# Editing a minibinder against Endonuclease III

The target is Endonuclease III from Escherichia coli.

Target sequence: MNKAKRLEILTRLRENNPHPTTELNFSSPFELLIAVLLSAQATDVSVNKATAKLYPVANTPAAMLELGVEGVKTYIKTIGLYNSKAENIIKTCRILLEQHNGEVPEDRAALEALPGVGRKTANVVLNTAFGWPTIAVDTHIFRVCNRTQFAPGKNVEQVEEKLLKVVPAEFKVDCHHWLILHGRYTCIARKPRCGSCIIEDLCEYKEKVDI

Starting binder: FLDRVERRLRRLERRVRRGGLSEDERERVAERAAYLYIALMAQAELDPDAGSYYRDRLLLRLGRVYHRLYGEGVAEEDAFKEFMEEAEEVKARQ

Predicted starting complex, target first:
Amino acid sequence: MNKAKRLEILTRLRENNPHPTTELNFSSPFELLIAVLLSAQATDVSVNKATAKLYPVANTPAAMLELGVEGVKTYIKTIGLYNSKAENIIKTCRILLEQHNGEVPEDRAALEALPGVGRKTANVVLNTAFGWPTIAVDTHIFRVCNRTQFAPGKNVEQVEEKLLKVVPAEFKVDCHHWLILHGRYTCIARKPRCGSCIIEDLCEYKEKVDI
Amino acid sequence: FLDRVERRLRRLERRVRRGGLSEDERERVAERAAYLYIALMAQAELDPDAGSYYRDRLLLRLGRVYHRLYGEGVAEEDAFKEFMEEAEEVKARQ
């Protein structure tokens, strides 16, 4: 895919949704970090339902530690894999208090040292909480980039590297959210909605549906 | 209940392991996996603590079925999240 096509795709995505953001509910970098940890292997809907009850009671590392593992479980037991998630949340809160003055660190290496936080989660937190031009790649973005030929790669690491190279600076901050929402609601895994895709004419996918 | 879900899950796992699935067959396996997810989450709603570790293992195995179908190049955890999103959409249409 050439530079002119990529620019037009990004321009259309921006026109359609000028200020995209995460579908997770949060009011602080800490709340975002916890929501992202809960969202691993879970739906954003289920996370938002749980955090609507949890955050009024505990929205700081200290308050989470006061709940303890069993207390956190009572608020998140509607989320799959909640046992291990509760344990990682409490470990994370302890590290934030002991090593980061109770704040979420604006530092990639520090974020990746937290339990359950890999490169993708660190990229999401840096982007969404701190405005960094990171482009986290999940299954939705991986699929969209490989189908459209926008930024093809054999794994998520290669797609991220390609995206950072080919996405102009002005589009980087919002690119993650444009692409993930497109993959979630339009370019879905089973029977992509090519008939209503706003970038269908620029998409280089060979197996388009309902066009 | 969880034992019945596991028996049905084993059938899906065997079908995926054999390979050679058409796109229609992949969709049918994914749909059946979605119904098992819906059943597990309904059981969790009624009694979250009962068999919760066993239920979590069954959920992870369902995610691996989906990963084998649609997850090439992506980590199992990410494919599992997509699976759950699709399963919740199936539930909403019911």

Every structure and outcome described here is a structural model's prediction, plausible but untested by experiment.

## Helix 4 and its surroundings

Q: What happens when the binder changes tyrosine 53 to arginine, glycine 73 to aspartate and methionine 84 to glutamine?

A: Predicted binding is reduced, so the starting design remains the baseline, the best so far. In the loop before helix 4, Gly73 makes a backbone-to-backbone hydrogen bond with target Val156; Asp73 instead rests on target Phe142. Arg53 mostly loses contact with target Asn83, and Gln84 trades packing on target Gln41 and Ala42 for a hydrogen bond. Any of these could contribute.

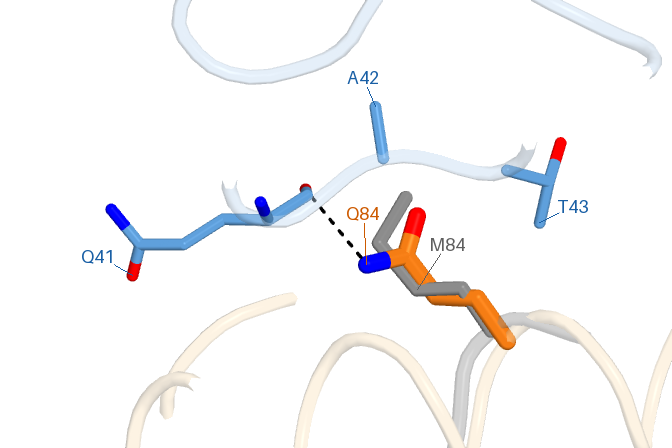
Methionine 84 to glutamine beside target Gln41, Ala42 and Thr43, with the old side chain gray, the new one orange and target residues blue. These views use one predicted model apiece and draw its polar contacts as dashes; some don't hold up in repeat predictions, and the text doesn't count them.

Q: How do glutamate 77 to glutamine, phenylalanine 80 to tyrosine and glutamate 86 to arginine fare?

A: This helix 4 variant scores below the baseline. Positions 77 and 80 still lie against target Gln41. Position 86 loses its salt bridge to target Arg190 and brings a positive charge near target Arg184, where repulsion may outweigh a new hydrogen bond.

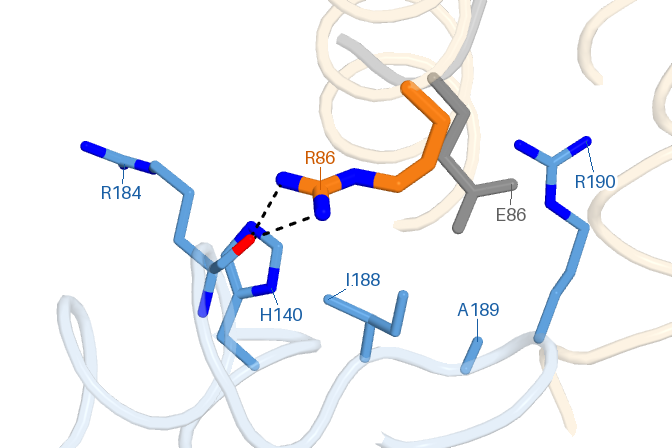
Glutamate 86 to arginine near target Arg184 and Arg190.

Q: What about glutamate 82 to serine, glutamate 85 to glutamine and glutamate 89 to glutamine?

A: The variant is less likely to bind, by the model. These helix 4 glutamates pair with target Arg143, Arg184 and Arg193, respectively, and neutral replacements lose those salt bridges. Gln85 still hydrogen-bonds to target His140, suggesting that polarity alone is insufficient along this basic patch.

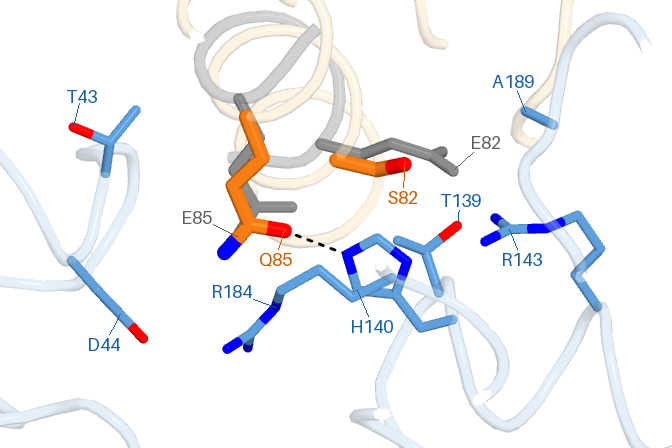
Glutamate 82 to serine and glutamate 85 to glutamine near target His140, Arg143 and Arg184.

Q: What follows from valine 74 to threonine, phenylalanine 80 to methionine and valine 90 to phenylalanine?

A: Predicted binding is greatly improved, and this becomes the baseline. Loop residue Thr74 keeps target Thr139 and Phe142 and adds Val156. Flexible Met80 reaches target Leu81 as well as Gln41, while Phe90 makes no lasting contact. Broader packing may explain the gain, but no single edit can be credited.

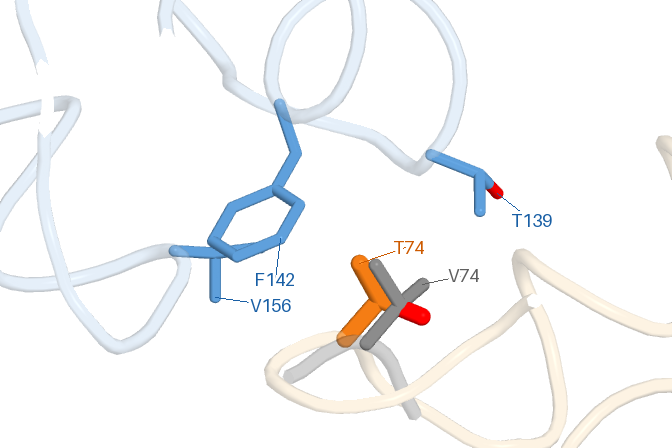
Valine 74 to threonine among target Thr139, Phe142 and Val156.

Q: What is the effect of tyrosine 53 to alanine with lysine 81 to glutamate?

A: The pair is predicted to weaken binding. On helix 4, Lys81 forms a salt bridge with target Asp44 and hydrogen bonds to the target backbone at Ser39 and Ala42. Glutamate, a hydrogen bond acceptor, turns to target Gln41 and Lys120, perhaps a poor exchange. Ala53 also gives up target Lys73 and Asn83.

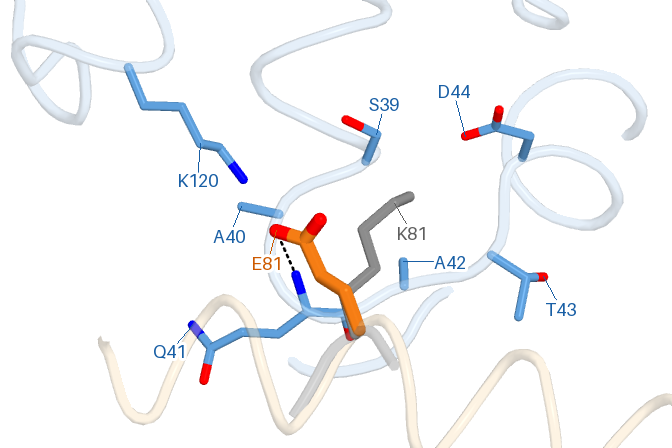
Lysine 81 to glutamate near target Ser39, Gln41, Asp44 and Lys120.

## Helix 2 and the loop before helix 4

Q: How does the binder respond to glutamate 31 to aspartate and alanine 75 to serine?

A: It scores slightly above the baseline, and both edits carry forward. On helix 2, Glu31 only grazes target Arg190, whereas the shorter Asp31 forms a salt bridge. Binder Glu86 loses its own bridge to that arginine, which may limit the gain. Position 75 has no steady contact either way.

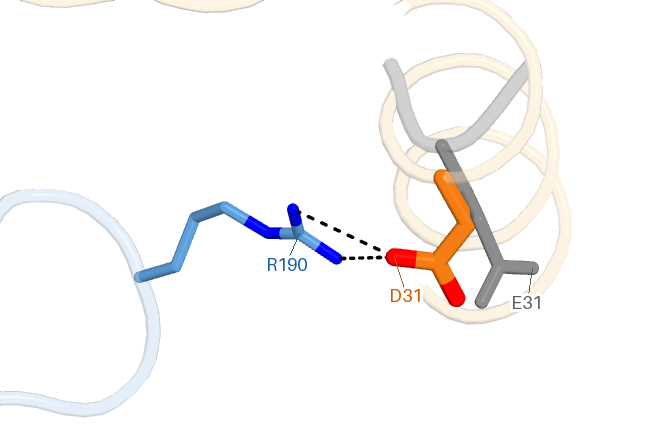
Glutamate 31 to aspartate beside target Arg190.

Q: What comes of threonine 74 to isoleucine and methionine 84 to glutamate?

A: Predicted binding is sharply reduced. Ile74 keeps the same partners, so its contacts offer no explanation. Glu84 exchanges packing on target Gln41 and Ala42 for a hydrogen bond to the backbone of target Thr43. Placing a charge here may be costly, though the bulkier isoleucine could also matter.

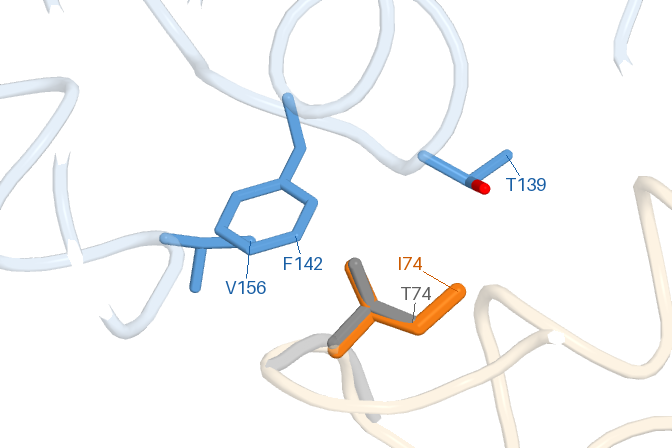
Threonine 74 to isoleucine among target Thr139, Phe142 and Val156.

## Helix 3 and the start of helix 4

Q: What about methionine 41 to serine, tyrosine 53 to serine and leucine 60 to threonine?

A: Predicted binding is essentially unchanged, and the baseline stays. Ser41 loses a faint contact with target Thr78. On helix 3, Ser53 leaves target Asn83 and Thr60 only brushes target Leu81. The larger side chains seem to contribute little.

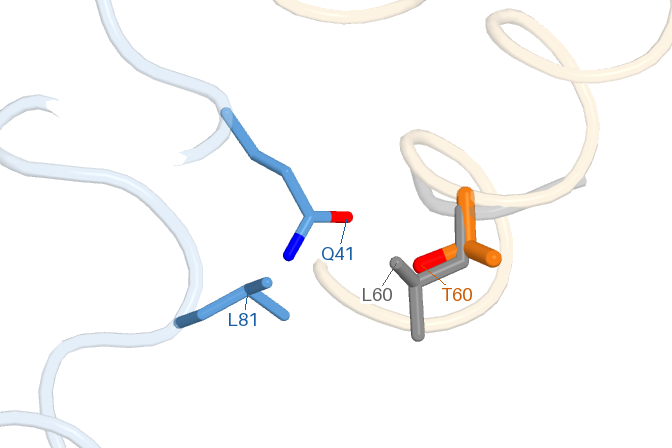
Leucine 60 to threonine near target Gln41 and Leu81.

Q: How do aspartate 31 to serine, tyrosine 66 to tryptophan and aspartate 78 to leucine fare?

A: The variant scores below the baseline. Ser31 replaces the salt bridge to target Arg190 with a hydrogen bond, and Trp66 leans on that arginine. Leu78 still touches target Lys120 but cannot pair with its charge. Binder Glu82 also loses contacts with target Thr139 and His140, so the cost may be shared.

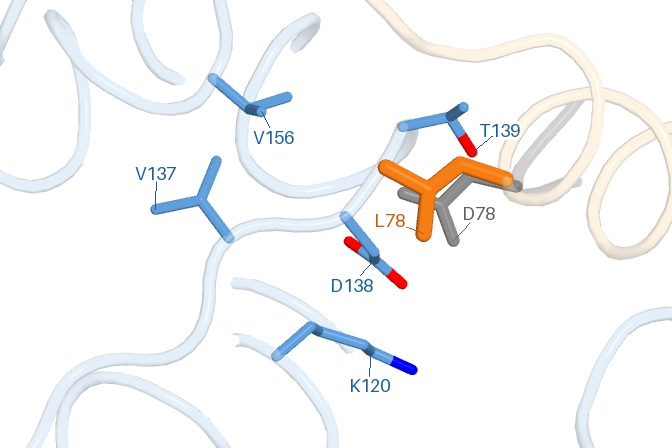
Aspartate 78 to leucine near target Lys120, Asp138 and Val156.

Q: What happens with tyrosine 70 to histidine, glycine 73 to phenylalanine and arginine 93 to aspartate?

A: The variant is far less likely to bind, by the model. His70 retains target Arg190, and Asp93 removes a positive charge near target Arg193; neither looks harmful. Phe73 lies against target Phe142 but loses the backbone bond to Val156, as Asp73 does. Glycine may permit a loop shape that larger residues resist.

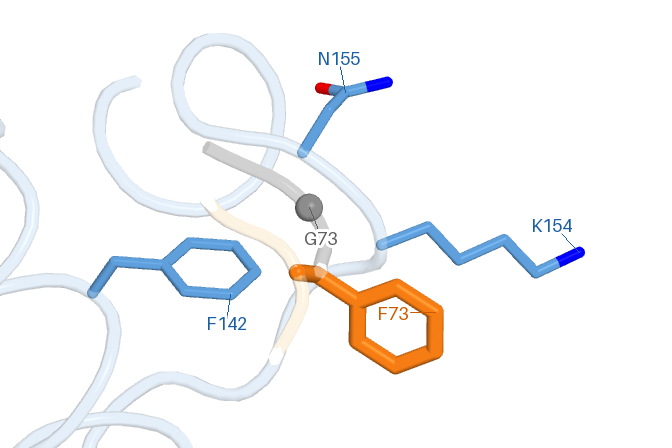
Glycine 73 to phenylalanine near target Phe142, Lys154 and Asn155.

Q: What follows from aspartate 49 to tyrosine, leucine 60 to methionine and aspartate 78 to tyrosine?

A: The variant scores about level with the baseline and is not kept. Tyr49 and Tyr78 lose salt bridges to target Lys77 and Lys120, respectively, but lie against those lysines. Tyr78 also reaches target Val156 and makes a backbone hydrogen bond to Thr139, possibly compensating. Met60 preserves contact with target Leu81.

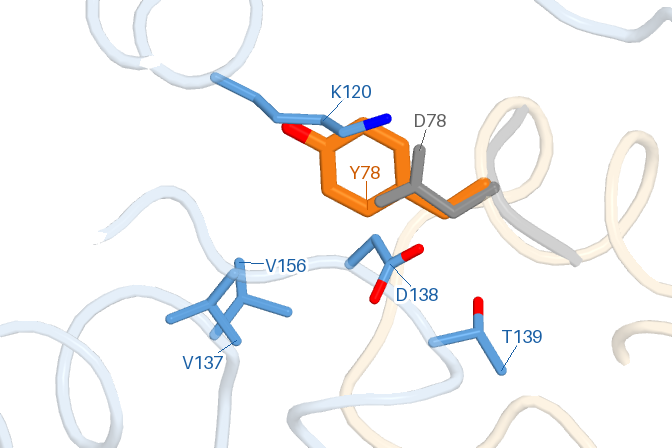
Aspartate 78 to tyrosine near target Lys120, Thr139 and Val156.

Q: What is the effect of tyrosine 53 to arginine with methionine 84 to alanine?

A: The pair is predicted to strengthen binding and joins the baseline. Arg53 keeps target Asn83 and adds a salt bridge to target Glu87, despite sitting near target Lys73. Ala84 only skims target Gln41, Ala42 and Thr43, while binder Lys81 gains packing on Gln41. The new bridge or the extra room could be responsible.

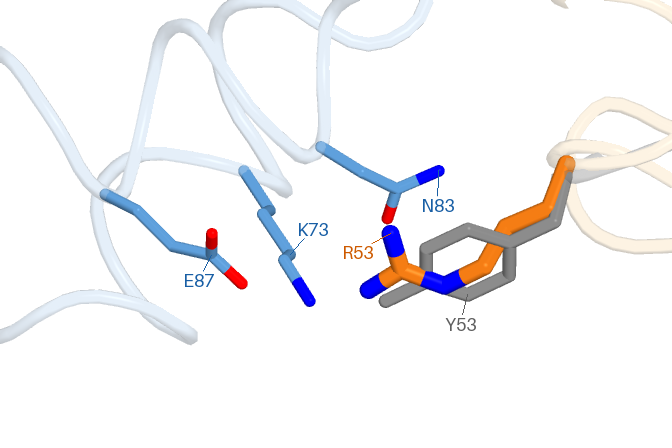
Tyrosine 53 to arginine among target Lys73, Asn83 and Glu87.

## The target's Arg190 patch and the binder's loops

Q: How does the binder respond to glutamate 27 to aspartate and alanine 79 to serine?

A: Predicted binding is about unchanged, and neither edit is kept. On helix 2, Asp27 preserves both the salt bridge and the backbone hydrogen bond to target Arg190, so either acid seems to serve. Position 79 remains marginal beside target Thr139.

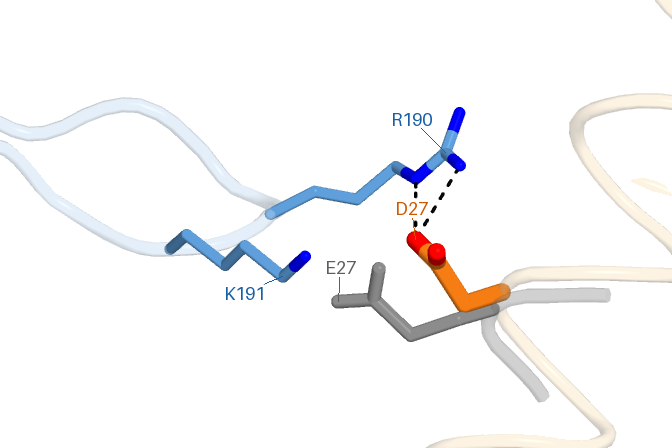
Glutamate 27 to aspartate beside target Arg190 and Lys191.

Q: What about glutamate 27 to valine, aspartate 31 to glutamine and proline 48 to tryptophan?

A: The variant scores about the same, leaving the baseline in place. Positions 27 and 31 both release target Arg190. In the loop before helix 3, Trp48 keeps proline's contacts and spreads onto target Thr74 and Tyr82. Either this packing offsets the lost salt bridges, or those bridges matter little.

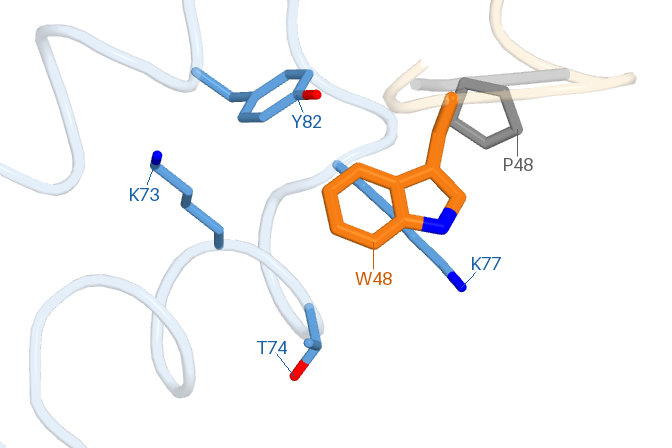
Proline 48 to tryptophan near target Thr74, Lys77 and Tyr82.

Q: What comes of pairing proline 48 to tryptophan with glycine 73 to phenylalanine?

A: Predicted binding is greatly reduced. Trp48 retains target Lys77 and Tyr82, while Phe73 touches target Thr139 and again forfeits the backbone bond to Val156. Since the preceding variant tolerates Trp48, losing glycine is the likelier cause.

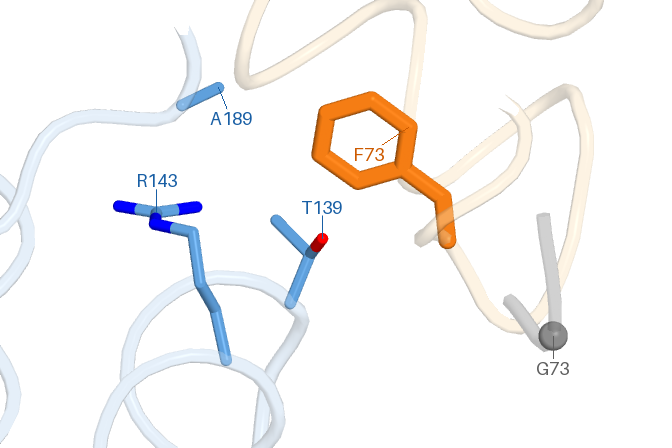
Glycine 73 to phenylalanine near target Thr139, Arg143 and Ala189, with the old binder laid onto the new pose.

Q: How do aspartate 31 to glutamate and alanine 84 to methionine fare?

A: These returns to the starting residues score below the baseline. Glu31 loses target Arg190, as do binder Ala30 and Tyr70. Met84 regains packing on target Gln41, a reminder that a restored contact need not mean a better design.

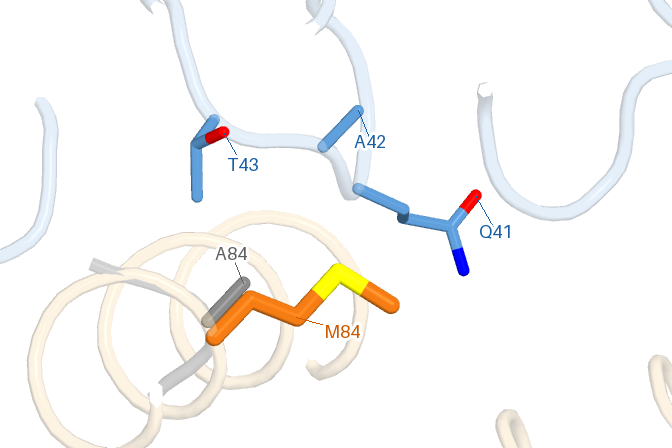
Alanine 84 to methionine beside target Gln41, Ala42 and Thr43.

Q: What happens with arginine 53 to tyrosine and threonine 74 to valine?

A: Predicted binding is roughly unchanged, and the baseline stands. Tyr53 trades the bridge to target Glu87 for a hydrogen bond to target Lys73, and Val74 keeps threonine's partners. Unless the effects cancel, the earlier gains may owe more to the edits accompanying Arg53 and Thr74, such as Ala84 and Met80.

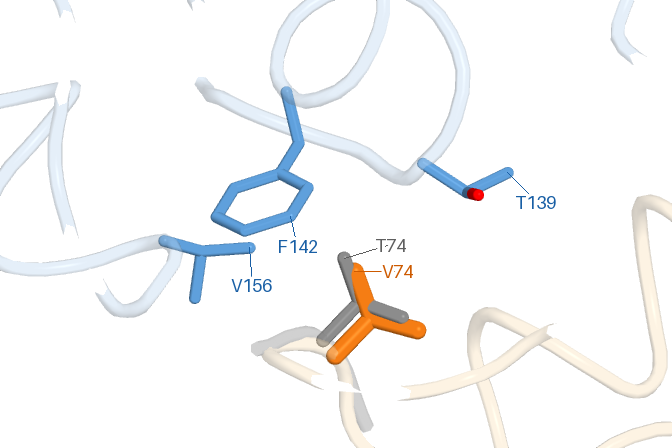
Threonine 74 to valine among target Thr139, Phe142 and Val156.

## The whole interface

The best design scores far above the start and has a confidently predicted interface. It carries Asp31, Arg53, Thr74, Ser75, Met80, Ala84 and Phe90.

Final binder: FLDRVERRLRRLERRVRRGGLSEDERERVADRAAYLYIALMAQAELDPDAGSRYRDRLLLRLGRVYHRLYGEGTSEEDAMKEFAEEAEEFKARQ

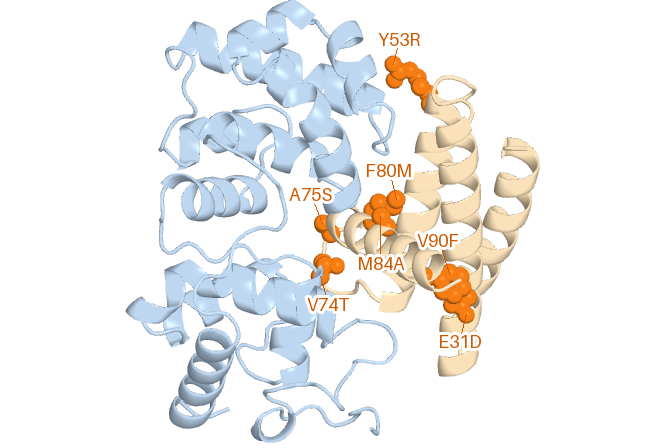
The final complex, with the target pale blue, the binder pale orange and side chains that differ from the start as orange spheres.

Because every variant combines edits, the preferences at individual positions are inferences. The predictions most consistently favor binder Gly73, whose backbone bonds to target Val156, followed by threonine or valine at 74 against target Thr139 and Phe142.

Along helix 4, they favor complementary charges: Lys81 facing target Asp44, and Glu82 and Glu85 facing target Arg143 and Arg184. Near target Gln41, they lean toward flexible methionine at 80 and small alanine at 84. Aspartate at 31 may help modestly beside target Arg190, while binder positions 27, 48, 49, 53 and 60 accept varied side chains, and 78 accepts aspartate or tyrosine.

The predictions argue against replacing Gly73, reversing the charge at 81 or 86, neutralizing Glu82, Glu85 and Glu89 together, or placing a long polar or acidic side chain at 84.